# Nanobody edits against an acyl carrier protein

The target is the polyketide biosynthesis acyl carrier protein from Actinomycetes, possibly one domain of a longer protein.

Target sequence: MNQVEQAVRAAIVEILPDLPAAEITRDKSLRDLGADSVDRVEIISLLLHRLERAEPISNFAHIPDIGALIEHLSRGNS

Starting binder, a nanobody, with each chain numbered sequentially as shown: DVQLQASGGGSVQAGGSLRLSCVASQNVSIFLTLGWYRQVPGSQRERVALIFGSSISYAGSVEGRFTISRDNAKNSIYLQMNNLKPEDSAVYYCRAARFGVYWGQGTQVTVSS

The structures and binding effects below are all computed estimates, not measurements, and only experiments could confirm them.

## R95K/F99W

Problem: Two CDR3 residues of the starting nanobody change together: R95 becomes lysine and F99 becomes tryptophan. Does this candidate overtake the incumbent, meaning the best design so far?

Solution: The predicted effect is neutral, so the incumbent stays. In the incumbent, R95 forms a salt bridge with the target's E42, and F99 packs against the target's H49. K95 and W99 keep those same contacts, probably because each edit preserves the essential character of the side chain: positive charge at 95, an aromatic ring at 99. Elsewhere, the binder's Q39 and R45 gain contacts with the target's D18, while the backbone hydrogen bond from V101 to the target's E14 disappears.

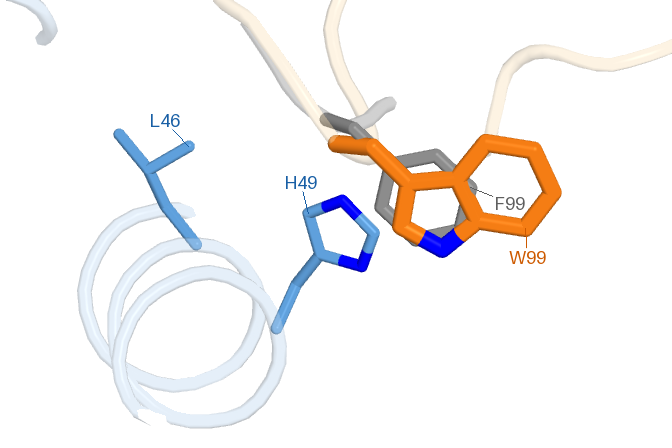
Close-up of F99W, with the old side chain in gray, the new one in orange and the target's L46 and H49 in blue. Throughout, dashed lines are the polar contacts of just the one model drawn; a bond that most other predictions lack is treated as absent in the text.

## L32A/R95E/F99S/V101H

Problem: Four edits are made to the incumbent at once, one in CDR1 (L32A) and three in CDR3 (R95E, F99S and V101H). What happens to predicted affinity?

Solution: Predicted affinity is lower, and the incumbent stays. The model finds no reliable placement for this candidate, so its new contacts cannot be read. What is at stake is clear from the incumbent: the R95 salt bridge to the target's E42, F99 against H49, and V101, which packs on the target's E14 and bonds to it through its backbone. L32 has only marginal contact. A likely contributor is R95E, which sets a negative charge facing the negative E42, but the four edits are not separated.

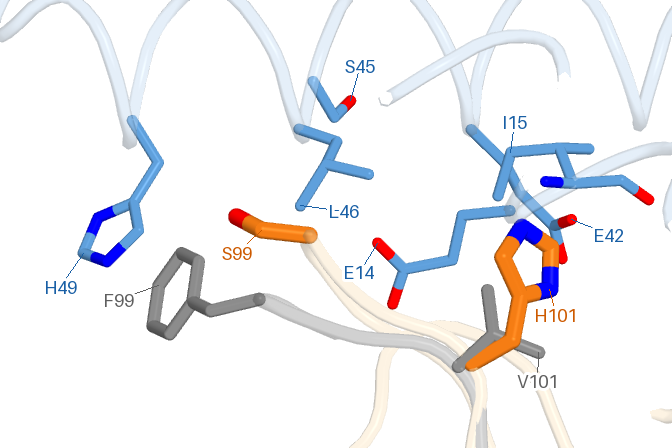
Close-up of F99S and V101H laid onto the earlier design's pose, with the target's E14, I15, E42, S45, L46 and H49.

## F52R/R95Y/F99P/G100R

Problem: This candidate changes F52 in CDR2 to arginine and, in CDR3, makes the edits R95Y, F99P and G100R. Does the modelled interface gain or lose?

Solution: The modelled interface deteriorates, and the incumbent is kept. In the incumbent, F52 packs on the target's V38 and V41, R95 pairs with E42, F99 covers H49, and G100 lies at the edge of contact near E14 and L46. No trustworthy pose emerges for the candidate. Placing a charged side chain at 52, beside two valines, plausibly costs nonpolar contact, though any of the other three edits could share the blame.

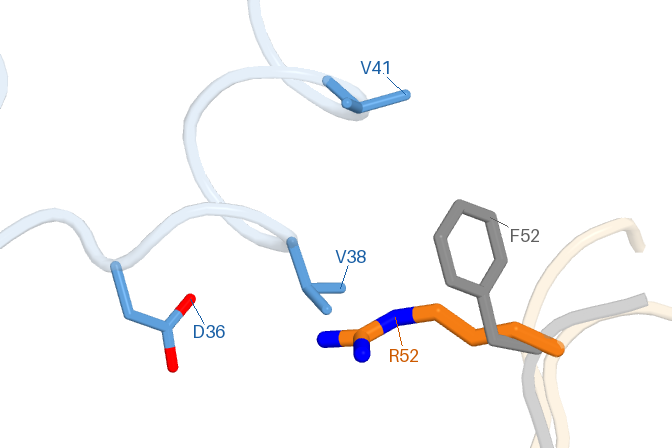
Close-up of F52R laid onto the earlier design's pose, with the target's D36, V38 and V41.

## R95S/V101Y

Problem: Two CDR3 edits are applied to the incumbent: R95 shrinks to serine and V101 grows to tyrosine. Which way does computed binding move?

Solution: Computed binding goes down, and the incumbent holds its place. Serine is uncharged, so it cannot replace the salt bridge that R95 makes with the target's E42; that is a reasonable suspect. V101Y also puts a much larger side chain where valine packs on the target's E14. The candidate's pose is too uncertain to show what either new residue does, and the pair cannot be split.

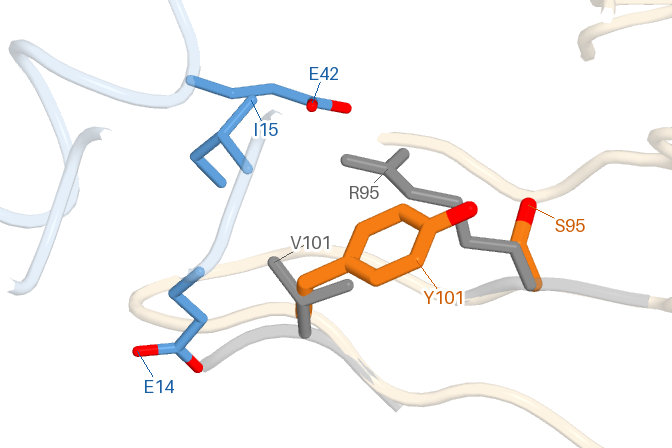
Close-up of R95S and V101Y laid onto the earlier design's pose, with the target's E14, I15 and E42.

## F99V

Problem: A single edit swaps the aromatic F99, in CDR3, for the smaller, still nonpolar valine. Is nonpolar character enough at this position?

Solution: Apparently not: the predicted effect is negative, and the incumbent remains. F99 packs on the target's H49. Valine has no ring and less surface, so it probably covers that histidine less well. The pose is not settled enough to confirm this directly, but here the edit stands alone, so the predicted loss belongs to F99V.

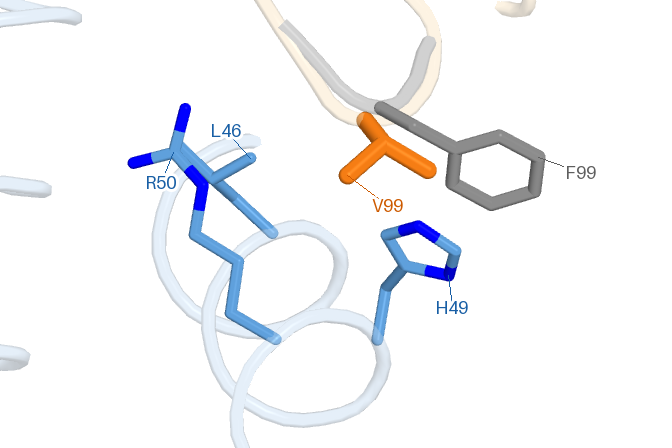
Close-up of F99V laid onto the earlier design's pose, with the target's L46, H49 and R50.

## L32N

Problem: In CDR1, L32 becomes asparagine, close in size but polar. How does the candidate fare?

Solution: Predicted affinity is lower, and L32 is retained. The incumbent's leucine has only slight contact with the target's V41, E42 and S45, so the contacts alone do not predict a clear loss. One inference is that a polar amide suits the neighborhood of V41 less well than a nonpolar side chain does. No dependable pose is available to test that idea.

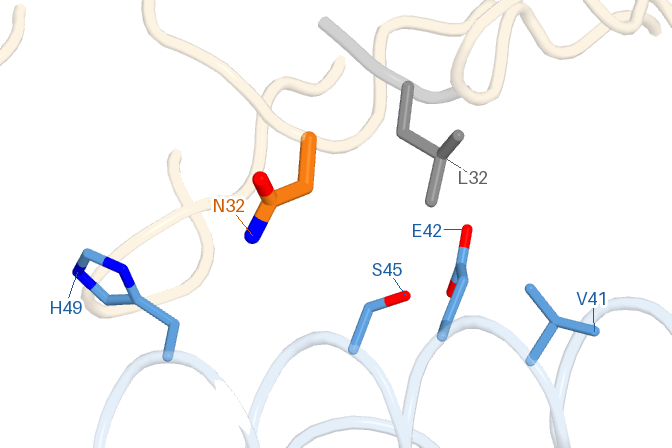
Close-up of L32N, with the target's V41, E42, S45 and H49.

## L32F/T33I/L50M/V101M

Problem: Four edits enter together: L32F and T33I in CDR1, L50M in CDR2 and V101M in CDR3. All four new side chains are nonpolar. Does that help?

Solution: It does not; the modelled interface deteriorates and the incumbent stands. T33 hydrogen-bonds to the target's E42 and packs on it, L50 packs on the target's V38, and V101 contacts E14. Isoleucine has no hydroxyl group, so T33I gives up the means for that side-chain hydrogen bond, a plausible part of the loss. The candidate's placement is unclear, and no edit can be blamed alone.

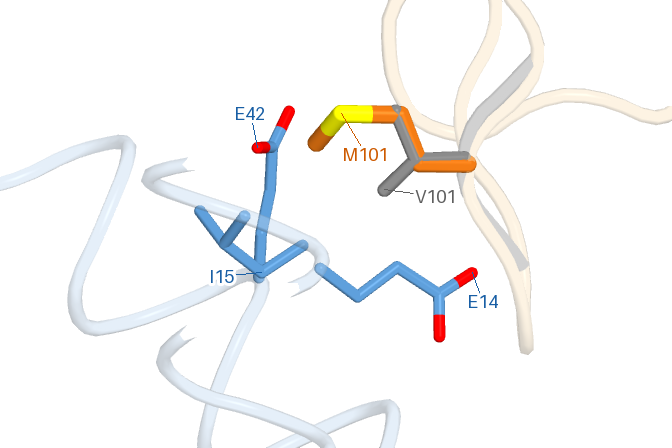
Close-up of V101M laid onto the earlier design's pose, with the target's E14, I15 and E42.

## L32I/L50F/F52R/G100D

Problem: This candidate combines L32I in CDR1, L50F and F52R in CDR2, and G100D in CDR3. What does the model make of the mixture?

Solution: Computed binding goes down, so none of the four is carried forward. The incumbent's L50 and F52 both pack on the target's V38, with F52 also reaching V41. As before, arginine at 52 is a poor match for those valines. G100D may add to the problem by bringing a negative charge near the target's E14. The model gives no firm pose, so these remain suspicions about a group.

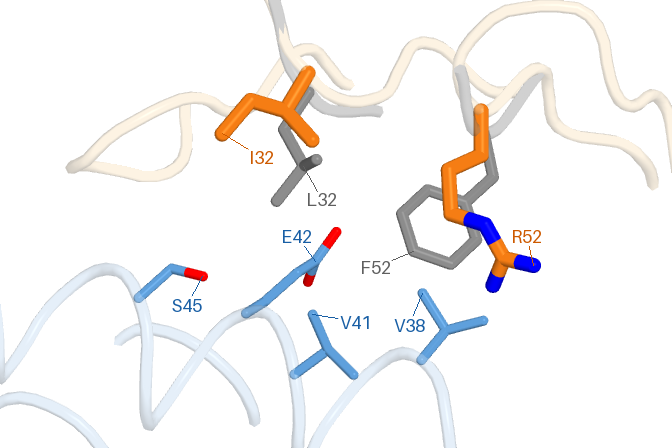
Close-up of L32I and F52R laid onto the earlier design's pose, with the target's V38, V41, E42 and S45.

## T33S

Problem: T33, in CDR1, loses one methyl group and becomes serine, keeping its hydroxyl. Does the methyl matter?

Solution: Hardly, according to the model: predicted affinity is about level, and the incumbent is unchanged. S33 keeps the hydrogen bond to the target's E42 but no longer packs on it, while the neighboring binder residue L32 now does. The retained hydroxyl probably explains why so little is lost.

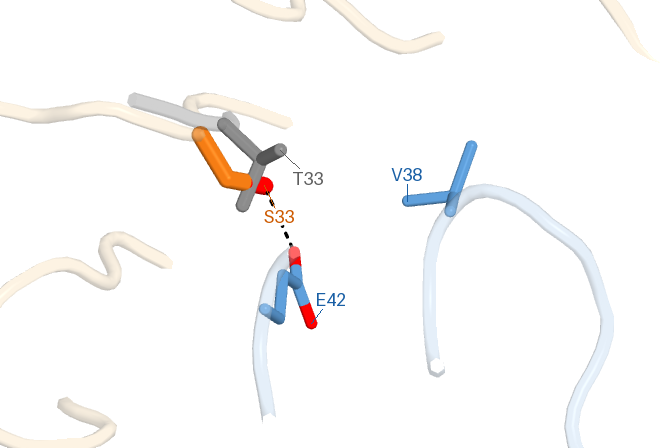
Close-up of T33S, with the target's V38 and E42.

## A97L/F99W

Problem: Two CDR3 edits both add nonpolar bulk: A97 becomes leucine and F99 becomes tryptophan. Does the extra size find a use?

Solution: The modelled interface improves, and this candidate becomes the new incumbent. A97 barely reaches the target's E42, whereas L97 packs on both E42 and L46. W99 keeps the contact with H49 that F99 had. The larger leucine is the likelier source of the gain, since F99W came with no predicted benefit when paired with R95K. That is indirect evidence, though, because A97L is not tried alone.

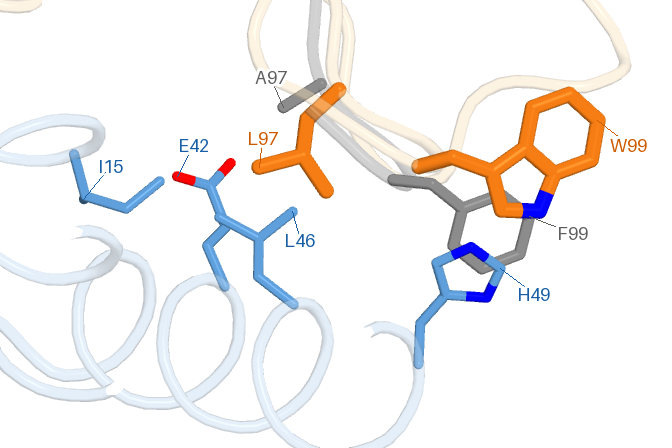
Close-up of A97L and F99W, with the target's I15, E42, L46 and H49.

## L97F/R98M

Problem: On the new incumbent, L97 becomes phenylalanine and its CDR3 neighbor R98 becomes methionine. Is a wider reach at 97 rewarded?

Solution: The predicted effect is close to nil, and the incumbent stays. F97 touches more of the target than L97 does, adding I15 and S45 to E42 and L46. M98 has no lasting contact, where R98 had only a faint one with L46. More contacts do not bring higher predicted affinity here, and the contacts do not say why.

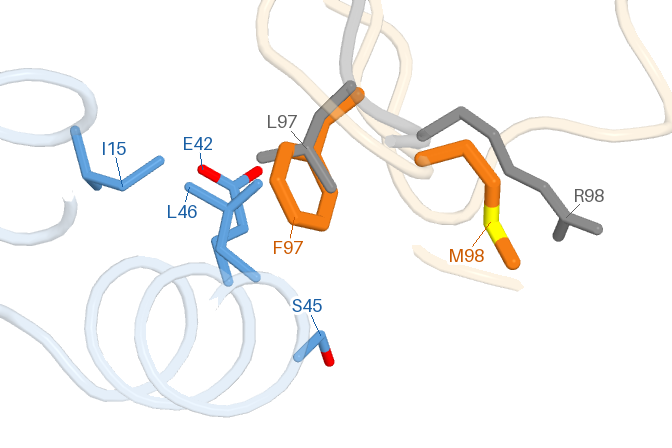
Close-up of L97F and R98M, with the target's I15, E42, S45 and L46.

## R98Y

Problem: R98, in CDR3, is replaced by tyrosine and nothing else changes. What does an aromatic ring do here?

Solution: Computed binding goes up by a large margin, and R98Y is carried forward. R98 makes only fleeting contact with the target's L46; Y98 packs on the target's H49, probably because its ring offers a better surface to the histidine than a charged chain does. Around it, the binder's L32 now packs on S45 and H49, and L97 reaches I15. Some contacts are lost in exchange: Q44 with D18, L50 with V38 and F52 with V41.

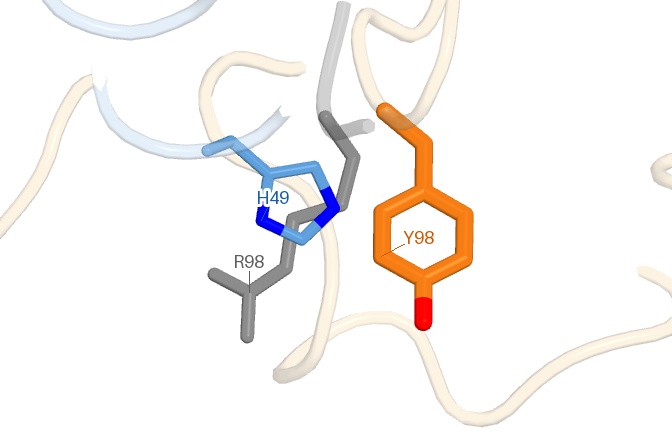
Close-up of R98Y, with the target's H49.

## I56T

Problem: I56, in CDR2, becomes threonine, trading a nonpolar side chain for a more polar one. Does the interface notice?

Solution: Predicted affinity is essentially unchanged, and the incumbent remains. Neither I56 nor T56 has a steady contact with the target, which fits the flat result.

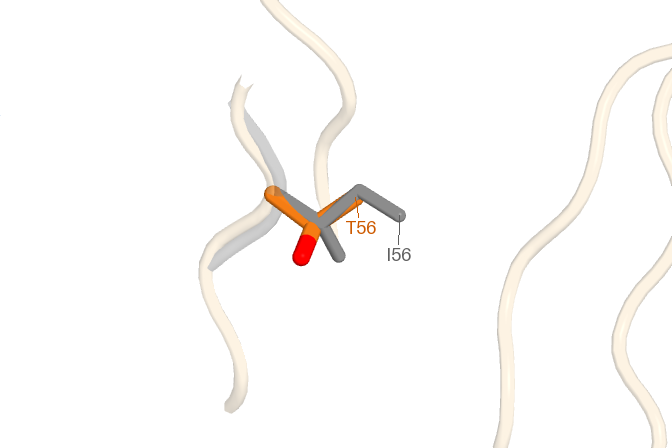
Close-up of I56T, where no target residue is close enough to be drawn.

## Y98K/W99H

Problem: Two adjacent CDR3 aromatics change: Y98 becomes lysine and W99 becomes histidine. Can these side chains hold the same ground?

Solution: Not in the model: the predicted effect is negative, and both aromatics stay. Y98 packs on the target's H49, but K98 only grazes H49 and L46. H99 still packs on H49, gains a hydrogen bond to it and keeps the backbone hydrogen bond to R50, yet loses W99's packing on R50. Losing the ring at 98 and bulk at 99 probably shrinks the contact surface, but the two effects are not separated.

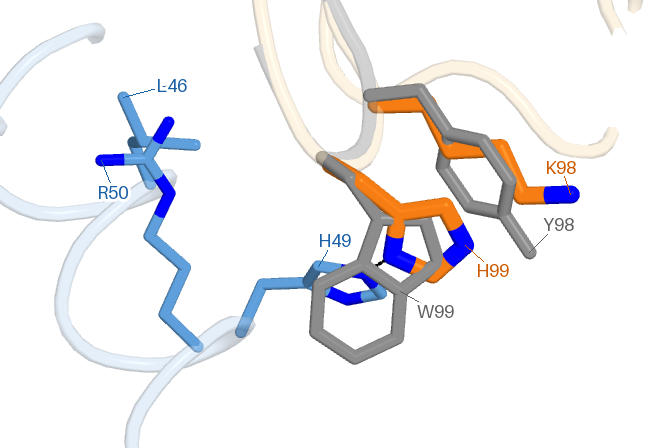
Close-up of Y98K and W99H, with the target's L46, H49 and R50.

## V28I/T33S/F52I/S57T

Problem: Four conservative edits are combined: V28I and T33S in CDR1, F52I and S57T in CDR2. Do small adjustments add up?

Solution: They do, on prediction: the modelled interface improves, and all four edits are carried forward. F52 has only slight contact with the target's V41 in this incumbent, while I52 packs on V41 and E42. T57 now packs on V38, which S57 barely met. S33 keeps its hydrogen bond to E42, and residue 28 has no steady contact before or after. Better nonpolar contact from CDR2 is a plausible reason, but the gain belongs to the set.

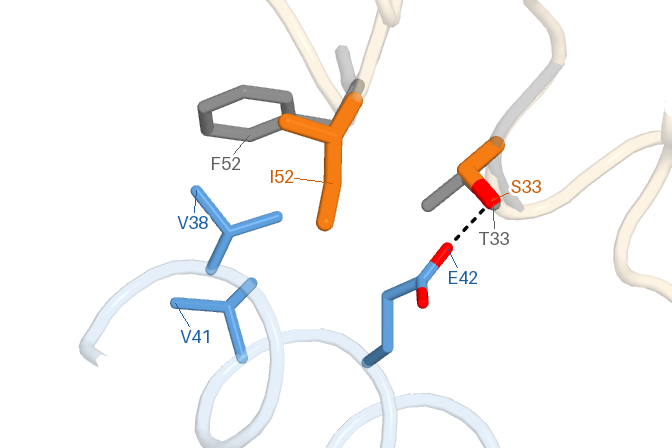
Close-up of T33S and F52I, with the target's V38, V41 and E42.

## T57L/L97K/W99Y/V101H

Problem: The candidate changes T57 in CDR2 to leucine and makes three CDR3 edits, L97K, W99Y and V101H. How much does the interface tolerate?

Solution: Very little: predicted affinity is far lower, and the incumbent stays. Its L97 packs on the target's I15, E42 and L46, while W99 packs on H49 and R50 and bonds to R50 through its backbone. T57 meets V38, and V101 meets E14. Lysine at 97 puts a charge beside the nonpolar I15 and L46, a likely handicap. The pose is unreliable, however, and the four edits share the result.

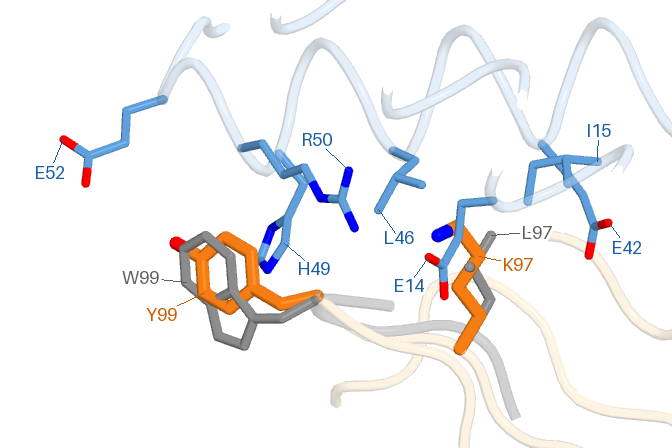
Close-up of L97K and W99Y laid onto the earlier design's pose, with the target's E14, I15, E42, L46, H49, R50 and E52.

## L97F/W99Y

Problem: Two CDR3 edits exchange one nonpolar side chain for another and one aromatic for another: L97F and W99Y. Are these swaps safe?

Solution: The modelled interface deteriorates sharply, and the incumbent is kept. F97 matches L97's contacts with the target's I15, E42 and L46. Y99 still packs on H49 but loses both the packing on R50 and the backbone hydrogen bond to it. The binder's L32 also loses S45, L46 and H49, outweighing new contacts from R45 and L50. Tyrosine's smaller size may underlie the loss at 99, though the pair is not separated.

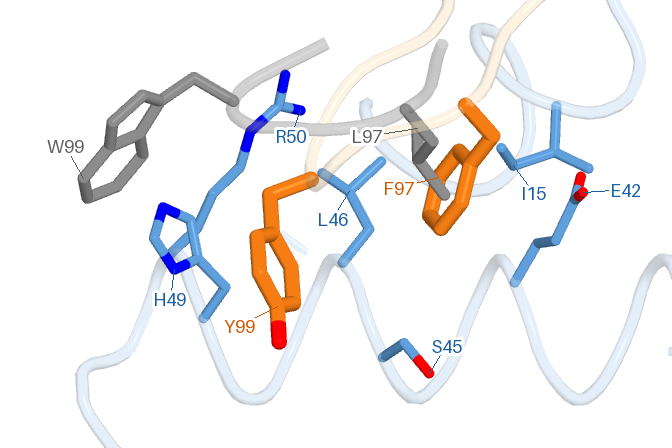
Close-up of L97F and W99Y, with the target's I15, E42, S45, L46, H49 and R50.

## I52R/L97F/Y98R/W99F

Problem: I52 in CDR2 becomes arginine, while CDR3 takes L97F, Y98R and W99F. What becomes of predicted binding?

Solution: Computed binding goes down steeply, and none of the edits is adopted. R52 barely meets the target's V41, where I52 packs on V41 and E42. R98 loses Y98's contact with H49, and F99 keeps H49 but not R50. L32 again loses S45, L46 and H49. Charge replacing nonpolar or aromatic surface at 52 and 98 is a likely cause, shared among four edits.

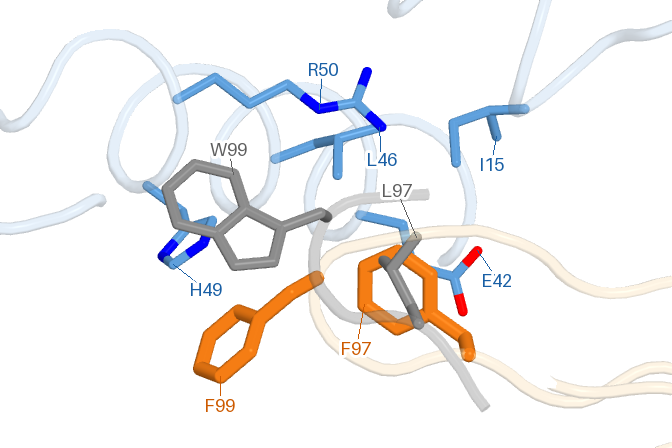
Close-up of L97F and W99F, with the target's I15, E42, L46, H49 and R50.

## The best design overall

The best design is the incumbent that took on V28I/T33S/F52I/S57T. With the earlier A97L/F99W and R98Y, it differs from the start at seven positions, and its predicted affinity is far higher.

Final binder sequence: DVQLQASGGGSVQAGGSLRLSCVASQNISIFLSLGWYRQVPGSQRERVALIIGSSITYAGSVEGRFTISRDNAKNSIYLQMNNLKPEDSAVYYCRALYWGVYWGQGTQVTVSS

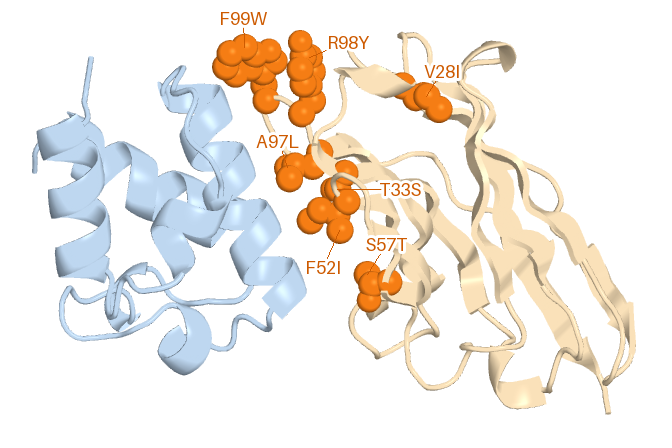
The whole final complex, with the target in pale blue, the binder in pale orange and the side chains that differ from the start as orange spheres.

## What this target wants from a binder

The predictions favor a CDR3 that covers the target's H49 with aromatic rings. At 98, tyrosine is the clearest single gain, and both candidates that replace it with a positive charge fall back. At 99, valine alone lowers predicted affinity, and tryptophan is the best-supported choice; smaller rings appear only in losing groups once tryptophan is in place. At 97, leucine suits I15, E42 and L46. Phenylalanine is neutral in one pair and part of two steep losses, so it offers no clear advantage.

The negative E42 favors a positive charge at 95, where lysine seems to serve as well as arginine, and a small hydroxyl side chain at 33. CDR2 is best kept nonpolar at 52, facing V41, with threonine at 57 near V38. Arginine at 52 is worth avoiding: it features in three losing candidates, though never alone. Leucine at 32 is also worth keeping, since asparagine alone does harm on prediction. Valine at 101 is the safest choice, as every replacement falls within a losing group.

In the framework, R47 forms salt bridges with the target's D36 and D39, and Q44 hydrogen-bonds to D18. Neither is edited here, so their importance is inferred from contacts alone.